Scientist: What is the starting design, and how does it sit on its target?

Colleague: It is a nanobody against an Arcadin 1 domain-containing protein from a Thermoprotei archaeon. Both the structures and the effects on binding are computed, and none is measured.

Scientist: Here are the chains, each numbered sequentially rather than by an antibody scheme.

Target: MTRLIFAPPLPLNAFQGKTISIKVRRLSIEELRHLVEQYKQHGVEIVNFIRHPSTVKLLNQLLGLNMQPSSELYQYQQGDIIIVVGLRRPVRGQEVEVKPEDLDVAIVEKVEVGS

Starting nanobody: QVQLQESGGGLVQAGGSLRLSCAASGSGDIFKTMGWYRQAPGKEREFVAGITIGLGPEYADSVKGRFTISRDNAKNTVYLQMNSLKPEDTAVYYCAVDTWLRLDLGSSGGDEYDYWGQGTQVTVSS

Computed backbone of the complex, before any changes:
């Protein structure tokens, strides 16, 4: 079953192989919203690997989702559709609020893992 | 190693129907994007229809409402049901596939696709 993955910036250990090549494309929040709506309408399974609670809360609000923060590490599986969610700059202090303009979002267009 | 086998082309009278198939083999990867393109004599290759894994189909305006694309992921096969055919649909039809996710299927002639079929002729007589 096809999975739509929400993940933090991907670490090397998400991939099993000697060489890793990834092509990504940055998305605006509006592009992300439209894309996620299409996947929801087609019944694609949504799986979250983002740990940061404020980021997950914001994504749920923006996208109409009900994801929970995750302590699991993402491991790449062929066929996964991956949304990478990062922050454009650090949130200062103990501030917990993440705003839409803080998000730096990309979709993974291609993953090549060589042995 | 990847091989594409197109079938279903032929000669048909205007108003008729044809169903194209394209079976992909020889890859260990899932093809995330599959599509159909066509090229008439003296014209550039143009997008007809495409489908990205997990999403609904996209169509060129000239075929919308008449053509239907579908895919069978277990068989790595893409289909094009062509109804209400017109003489201007006459072209060689190519299937195209790749392992990467394409979200803007109609924006180019498809030069970026990794794998292409050899083409199947569709001829629509008046």

Colleague: All three binder loops take part. In CDR1, Asp29 lies against target Gln78, while Lys32 rests on Gly79 and hydrogen-bonds to the Asp80 backbone. In CDR2, Ile53 meets target Ile81, Leu55 leans on helix residues Gln38 and Tyr39, and the Gly56 backbone hydrogen-bonds to His42. In CDR3, Trp100 lies against target Lys23 and Lys110, Leu101 against Ile107 and Glu109, and Leu103 against Leu35. Binder Asp114 forms a salt bridge with Lys110.

Scientist: What does the binder mutation Leu101→Phe do?

Colleague: Predicted affinity is lower. Besides its side-chain contacts, the leucine makes a backbone-to-backbone hydrogen bond with target Glu109. With phenylalanine, the nanobody cannot be placed reliably. A rigid ring may fit this spot poorly despite being hydrophobic. The starting design remains the running best.

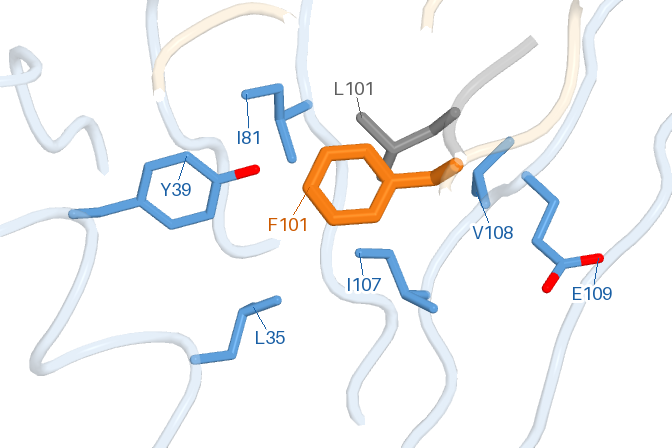
Leu101→Phe near target Ile107 and Glu109, with the old side chain gray, the new one orange and target residues blue. The close-ups each come from a single predicted structure, whose polar contacts are dashed; the text goes by what most predictions agree on, which may be fewer bonds.

Scientist: And Leu101→Ile together with Leu103→Asn?

Colleague: Computed binding goes down, so neither is kept. The leucines meet target Ile107, Glu109 and Leu35, but the variant's placement is uncertain. Isoleucine branches closer to the backbone, and asparagine brings a polar amide to a hydrophobic contact. Either could be responsible.

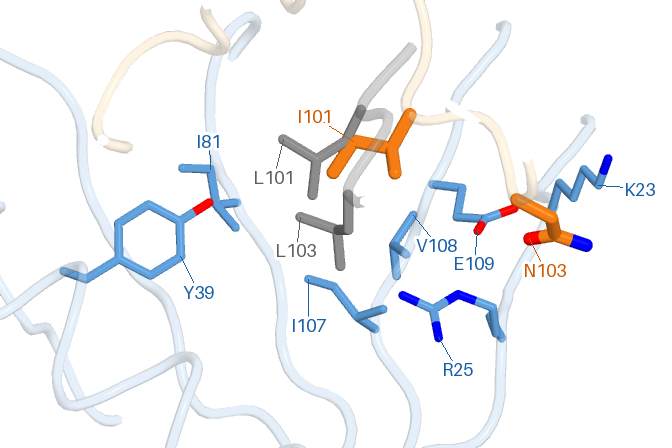
Leu101→Ile and Leu103→Asn laid onto the earlier pose, with target Tyr39, Ile107 and Glu109.

Scientist: What about Gly28→Asn in CDR1?

Colleague: The modelled interaction is essentially unchanged. Glycine only grazes target Gln78, and so does asparagine, whose amide finds no clear partner. The starting design stays.

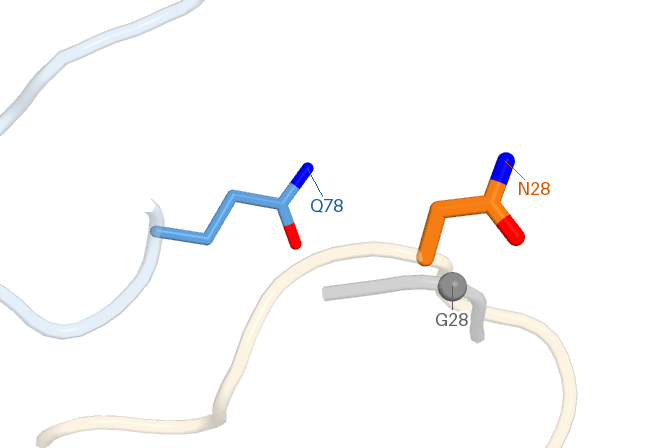
Gly28→Asn beside target Gln78.

Scientist: How does Trp100→Tyr fare in CDR3?

Colleague: Predicted affinity is higher, making this variant the running best. Tyrosine keeps the tryptophan's contacts with target Lys23 and Lys110 and adds Glu109. A smaller ring with a polar tip plausibly settles better among these long, charged side chains.

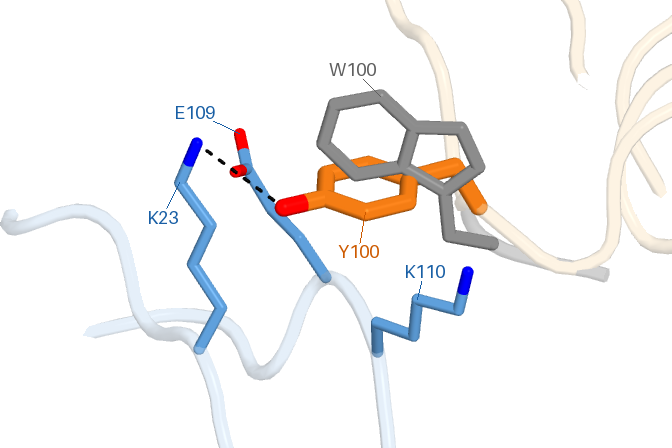
Trp100→Tyr with target Lys23, Glu109 and Lys110.

Scientist: What happens with Ile30→Val in CDR1?

Colleague: The modelled interaction gets stronger, and Val30 is carried forward. Isoleucine rests on target Gly79, whereas valine meets both Gln78 and Gly79. The shorter side chain may let the two loops sit closer in this design.

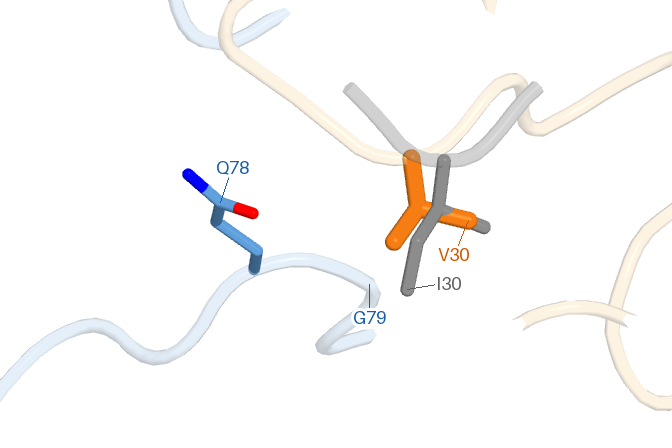
Ile30→Val beside target Gln78 and Gly79.

Scientist: And Leu103→Ile?

Colleague: Computed binding goes down, so Leu103 stays. Leucine sits against target Leu35 on the helix, while isoleucine only brushes Leu35 and Arg25. The two have the same atoms, which suggests that this contact depends on where the side chain branches.

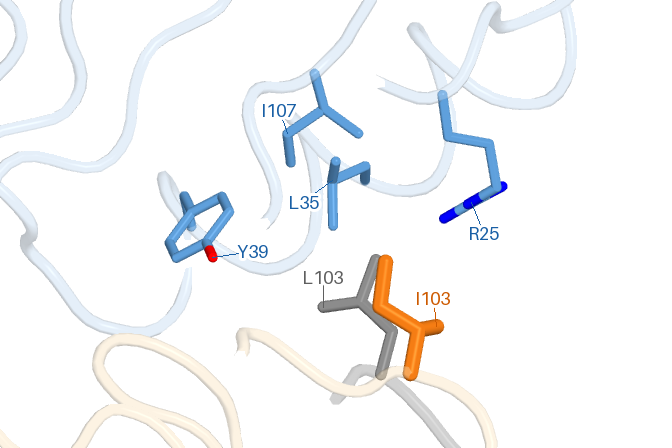
Leu103→Ile near target Arg25 and Leu35.

Scientist: What comes of Leu55→Tyr with Leu101→Tyr?

Colleague: Predicted affinity is much lower, and both are dropped. Leu55 lies against target Gln38 and Tyr39, and Leu101 against Ile107 and Glu109. With tyrosines there, no dependable arrangement emerges. The result echoes phenylalanine at 101, but the ring at 55 could also contribute.

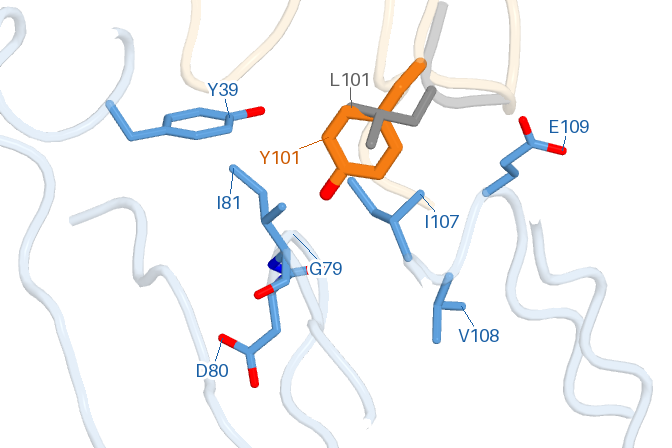
Leu101→Tyr laid onto the earlier pose, with target Tyr39, Ile81, Ile107 and Glu109.

Scientist: What does Thr99→Ser do in CDR3?

Colleague: Computed binding goes up, giving a new running best. Threonine skims target Glu109 and Lys110, while serine settles against Lys110. Elsewhere, binder Asp29 gains contact with target Tyr76, Lys32 hydrogen-bonds to Tyr76, and framework Asn73 hydrogen-bonds to Thr2. The salt bridge from binder Asp114 to Lys110 disappears. Removing a methyl group seems to let the nanobody reseat itself, with gains that outweigh the lost ion pair.

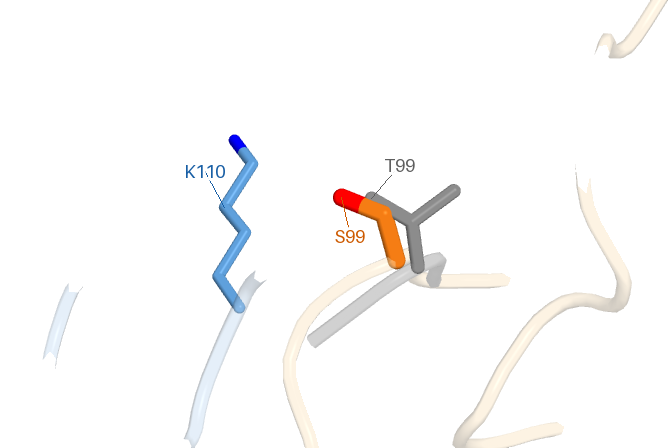
Thr99→Ser beside target Lys110.

Scientist: How about Ile53→Leu and Gly56→Pro in CDR2?

Colleague: Together they make the modelled interaction stronger, and both are kept. Ile53 by now touches target Thr2, Gly79 and Ile81. Leucine retains Gly79 and the backbone hydrogen bond to Tyr39. Proline replaces the glycine's backbone hydrogen bond to target His42 with contact from its ring, and may stiffen the loop.

CDR1 changes too. Binder Asp29 gives up close contact with target Tyr76 and Gln78 and a hydrogen bond to the Gly79 backbone, bonding to the Val111 backbone instead. Binder Lys32 gains hydrogen bonds to the backbone of Val108 and Glu109. Neither mutation can be credited separately.

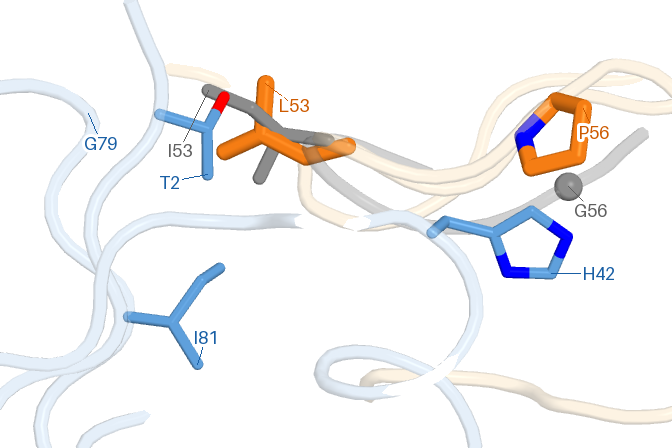
Ile53→Leu and Gly56→Pro with target Thr2, His42, Gly79 and Ile81.

Scientist: What is the effect of Thr52→Met with Tyr100→Asp?

Colleague: Computed binding goes down sharply, so the running best stands. Thr52 hardly reaches target Tyr39, and methionine finds no lasting contact. Tyr100 at this stage lies against target Arg25 and hydrogen-bonds to it. Aspartate makes a salt bridge with Arg25, but also puts its negative charge against Glu109. Meanwhile, binder Leu101 loses Ile81 and Leu103 loses Gln38. Repulsion and loss of the ring are plausible causes, though the methionine may share the blame.

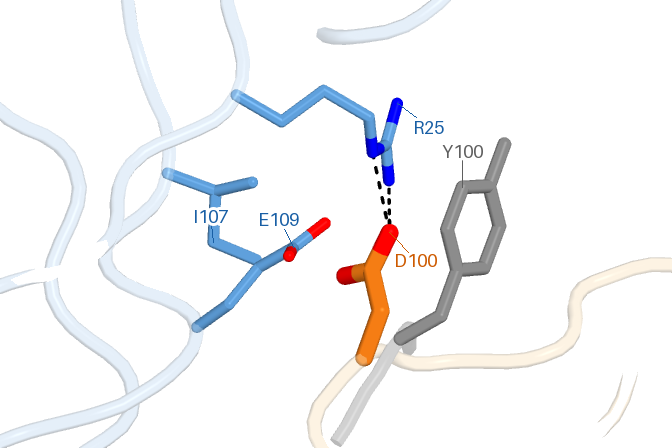
Tyr100→Asp with target Arg25, Ile107 and Glu109.

Scientist: And Asp29→Ser in CDR1?

Colleague: Predicted affinity is about the same, and Asp29 stays. Aspartate hydrogen-bonds to target Tyr76 and the Val111 backbone, while serine makes only glancing contact with Gln78, Lys110 and Val111. The contacts don't explain why losing those bonds costs so little.

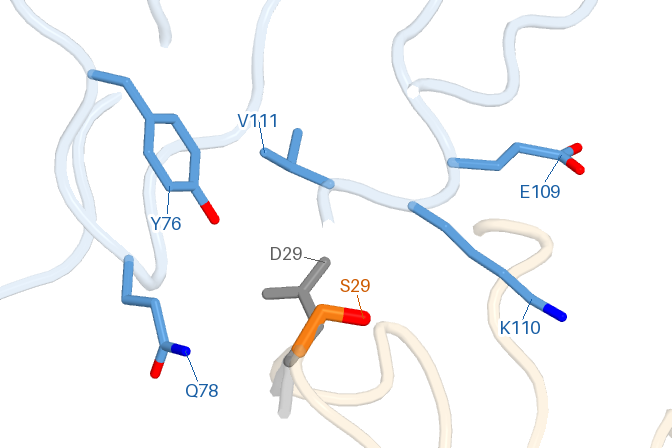
Asp29→Ser with target Tyr76, Gln78, Lys110 and Val111.

Scientist: What about the reversal Val30→Ile?

Colleague: Computed binding holds steady, so Val30 is retained. Both side chains rest on target Gln78, and binder Asp29 picks up contact with Val111. Valine's earlier advantage apparently depends on the surrounding design.

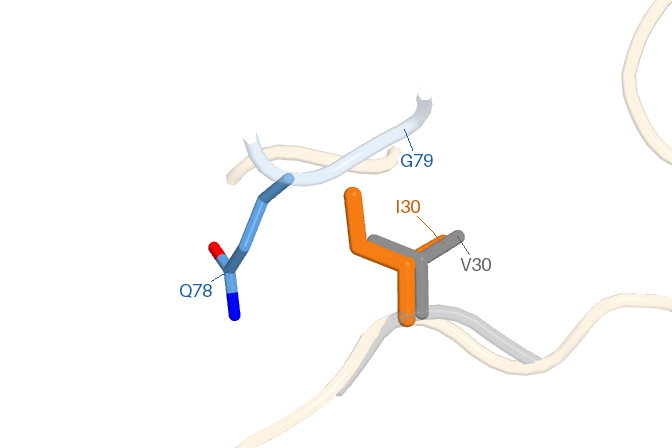
Val30→Ile beside target Gln78 and Gly79.

Scientist: How do Gly28→Val and Asp104→Arg turn out?

Colleague: Predicted affinity is higher, and the pair enters the running best. Gly28 offers a backbone hydrogen bond to target Gln78, whereas valine lies against Lys110 and Glu112. Binder Ser27 now touches and hydrogen-bonds to Glu112. Asp29 regains its contact with Tyr76, though one hydrogen bond to the Val111 backbone goes.

In CDR3, Asp104 hydrogen-bonds to target His34, but arginine has no consistent partner. The new contacts cluster in CDR1, yet the charge reversal could matter too, and no variant separates the two.

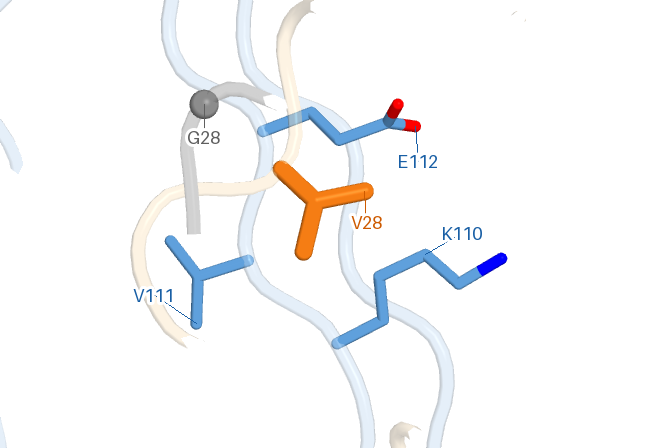
Gly28→Val with target Lys110, Val111 and Glu112.

Scientist: What happens when Asp29→Ser accompanies Tyr100→Trp?

Colleague: The modelled interaction gets far weaker, and neither is adopted. Asp29 here lies against and hydrogen-bonds to target Tyr76 and Gln78, and pairs backbone to backbone with Val111. Serine has just a hydrogen bond to the Val111 backbone. Tryptophan keeps the tyrosine's contact with target Arg25 and adds Glu109. Binder Val28 gains a backbone hydrogen bond to Gln78 but loses Lys110, and Ser27 lets go of Glu112.

Earlier, serine at 29 is neutral and tryptophan at 100 trails tyrosine. Those comparisons involve different designs, so they cannot apportion this loss.

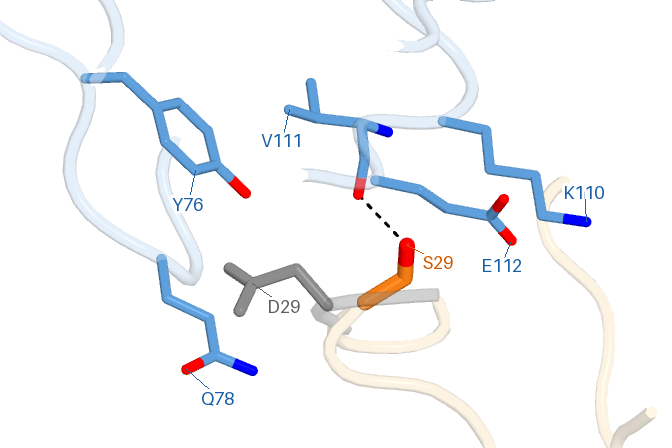
Asp29→Ser with target Tyr76, Gln78, Val111 and Glu112.

Scientist: And Ser27→Gly?

Colleague: There is no real change in computed binding, and Ser27 stays. Serine touches and hydrogen-bonds to target Glu112, while glycine only skims Val111 and Glu112. Binder Val28 loses Lys110, and Asp29 bonds to Gln78 through its side chain instead of its backbone. The serine's bond seems dispensable, perhaps because water can replace it.

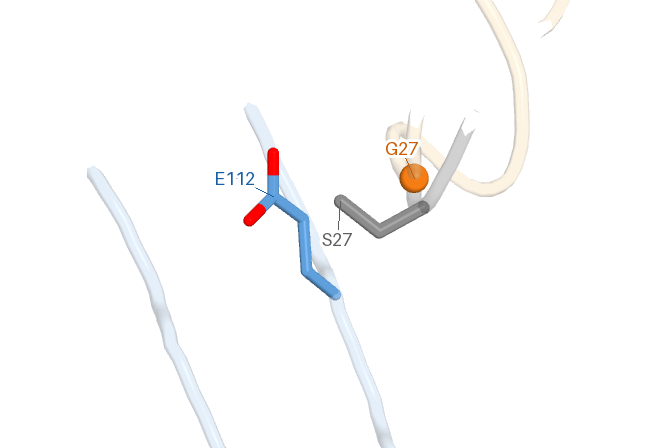
Ser27→Gly beside target Glu112.

Scientist: What does Leu55→Arg do together with Leu101→Val?

Colleague: Predicted affinity is far lower, leaving the running best as it is. Leu55 now lies along target Gln38, Tyr39 and His42, and Leu101 nestles among Leu35, Tyr39, Ile81 and Ile107. The variant has no trustworthy placement. Arginine adds length and charge, while valine may be too short for the hydrophobic hollow, but their effects cannot be separated.

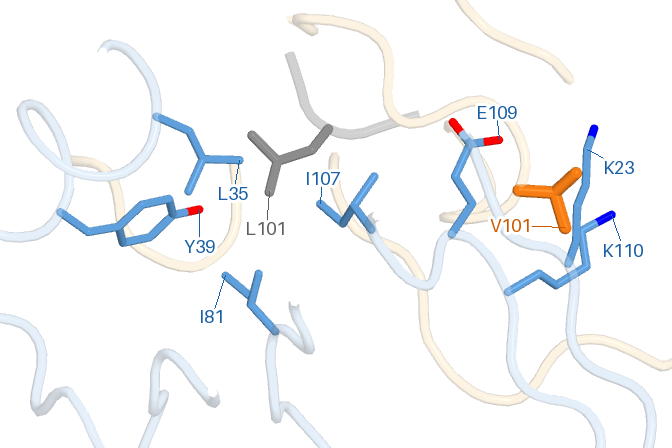
Leu101→Val laid onto the earlier pose, with target Leu35, Tyr39, Ile81 and Ile107.

Scientist: Which design is best overall?

Colleague: The one carrying Gly28→Val, Ile30→Val, Ile53→Leu, Gly56→Pro, Thr99→Ser, Trp100→Tyr and Asp104→Arg. Its predicted affinity is much higher than the starting design's, and its interface is modelled with confidence.

Final nanobody: QVQLQESGGGLVQAGGSLRLSCAASGSVDVFKTMGWYRQAPGKEREFVAGITLGLPPEYADSVKGRFTISRDNAKNTVYLQMNSLKPEDTAVYYCAVDSYLRLRLGSSGGDEYDYWGQGTQVTVSS

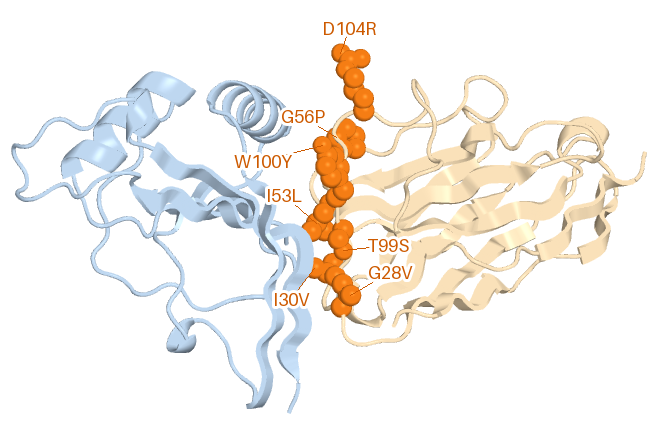
The whole final complex, with the target pale blue, the binder pale orange and side chains that differ from the start as orange spheres.

Scientist: So what does this target want from a binder?

Colleague: The predictions favor leucines on its hydrophobic face. Binder Leu101 sits among target Leu35, Tyr39, Ile81 and Ile107, Leu103 meets His34, Leu35 and Gln38, and Leu55 follows the helix. Every variant replacing one of these has lower predicted affinity, although position 55 never changes alone. Leu53 and Pro56 are favored as a pair, beside target Ile81 and His42.

Near target Arg25, Glu109 and Lys110, the predictions favor a small serine at 99 and tyrosine at 100. In CDR1, Asp29 and Lys32 hydrogen-bond to the target strand's backbone. Val28, favored together with Arg104, lies against Lys110 and Glu112. Position 27 accepts serine or glycine, and position 30 accepts valine or isoleucine in the later design.

The predictions argue against a ring at 101 and isoleucine at 103. With less certainty, they also disfavor isoleucine or valine at 101, asparagine at 103, tyrosine or arginine at 55, and a negative charge at 100, where a salt bridge to target Arg25 comes with a like charge next door.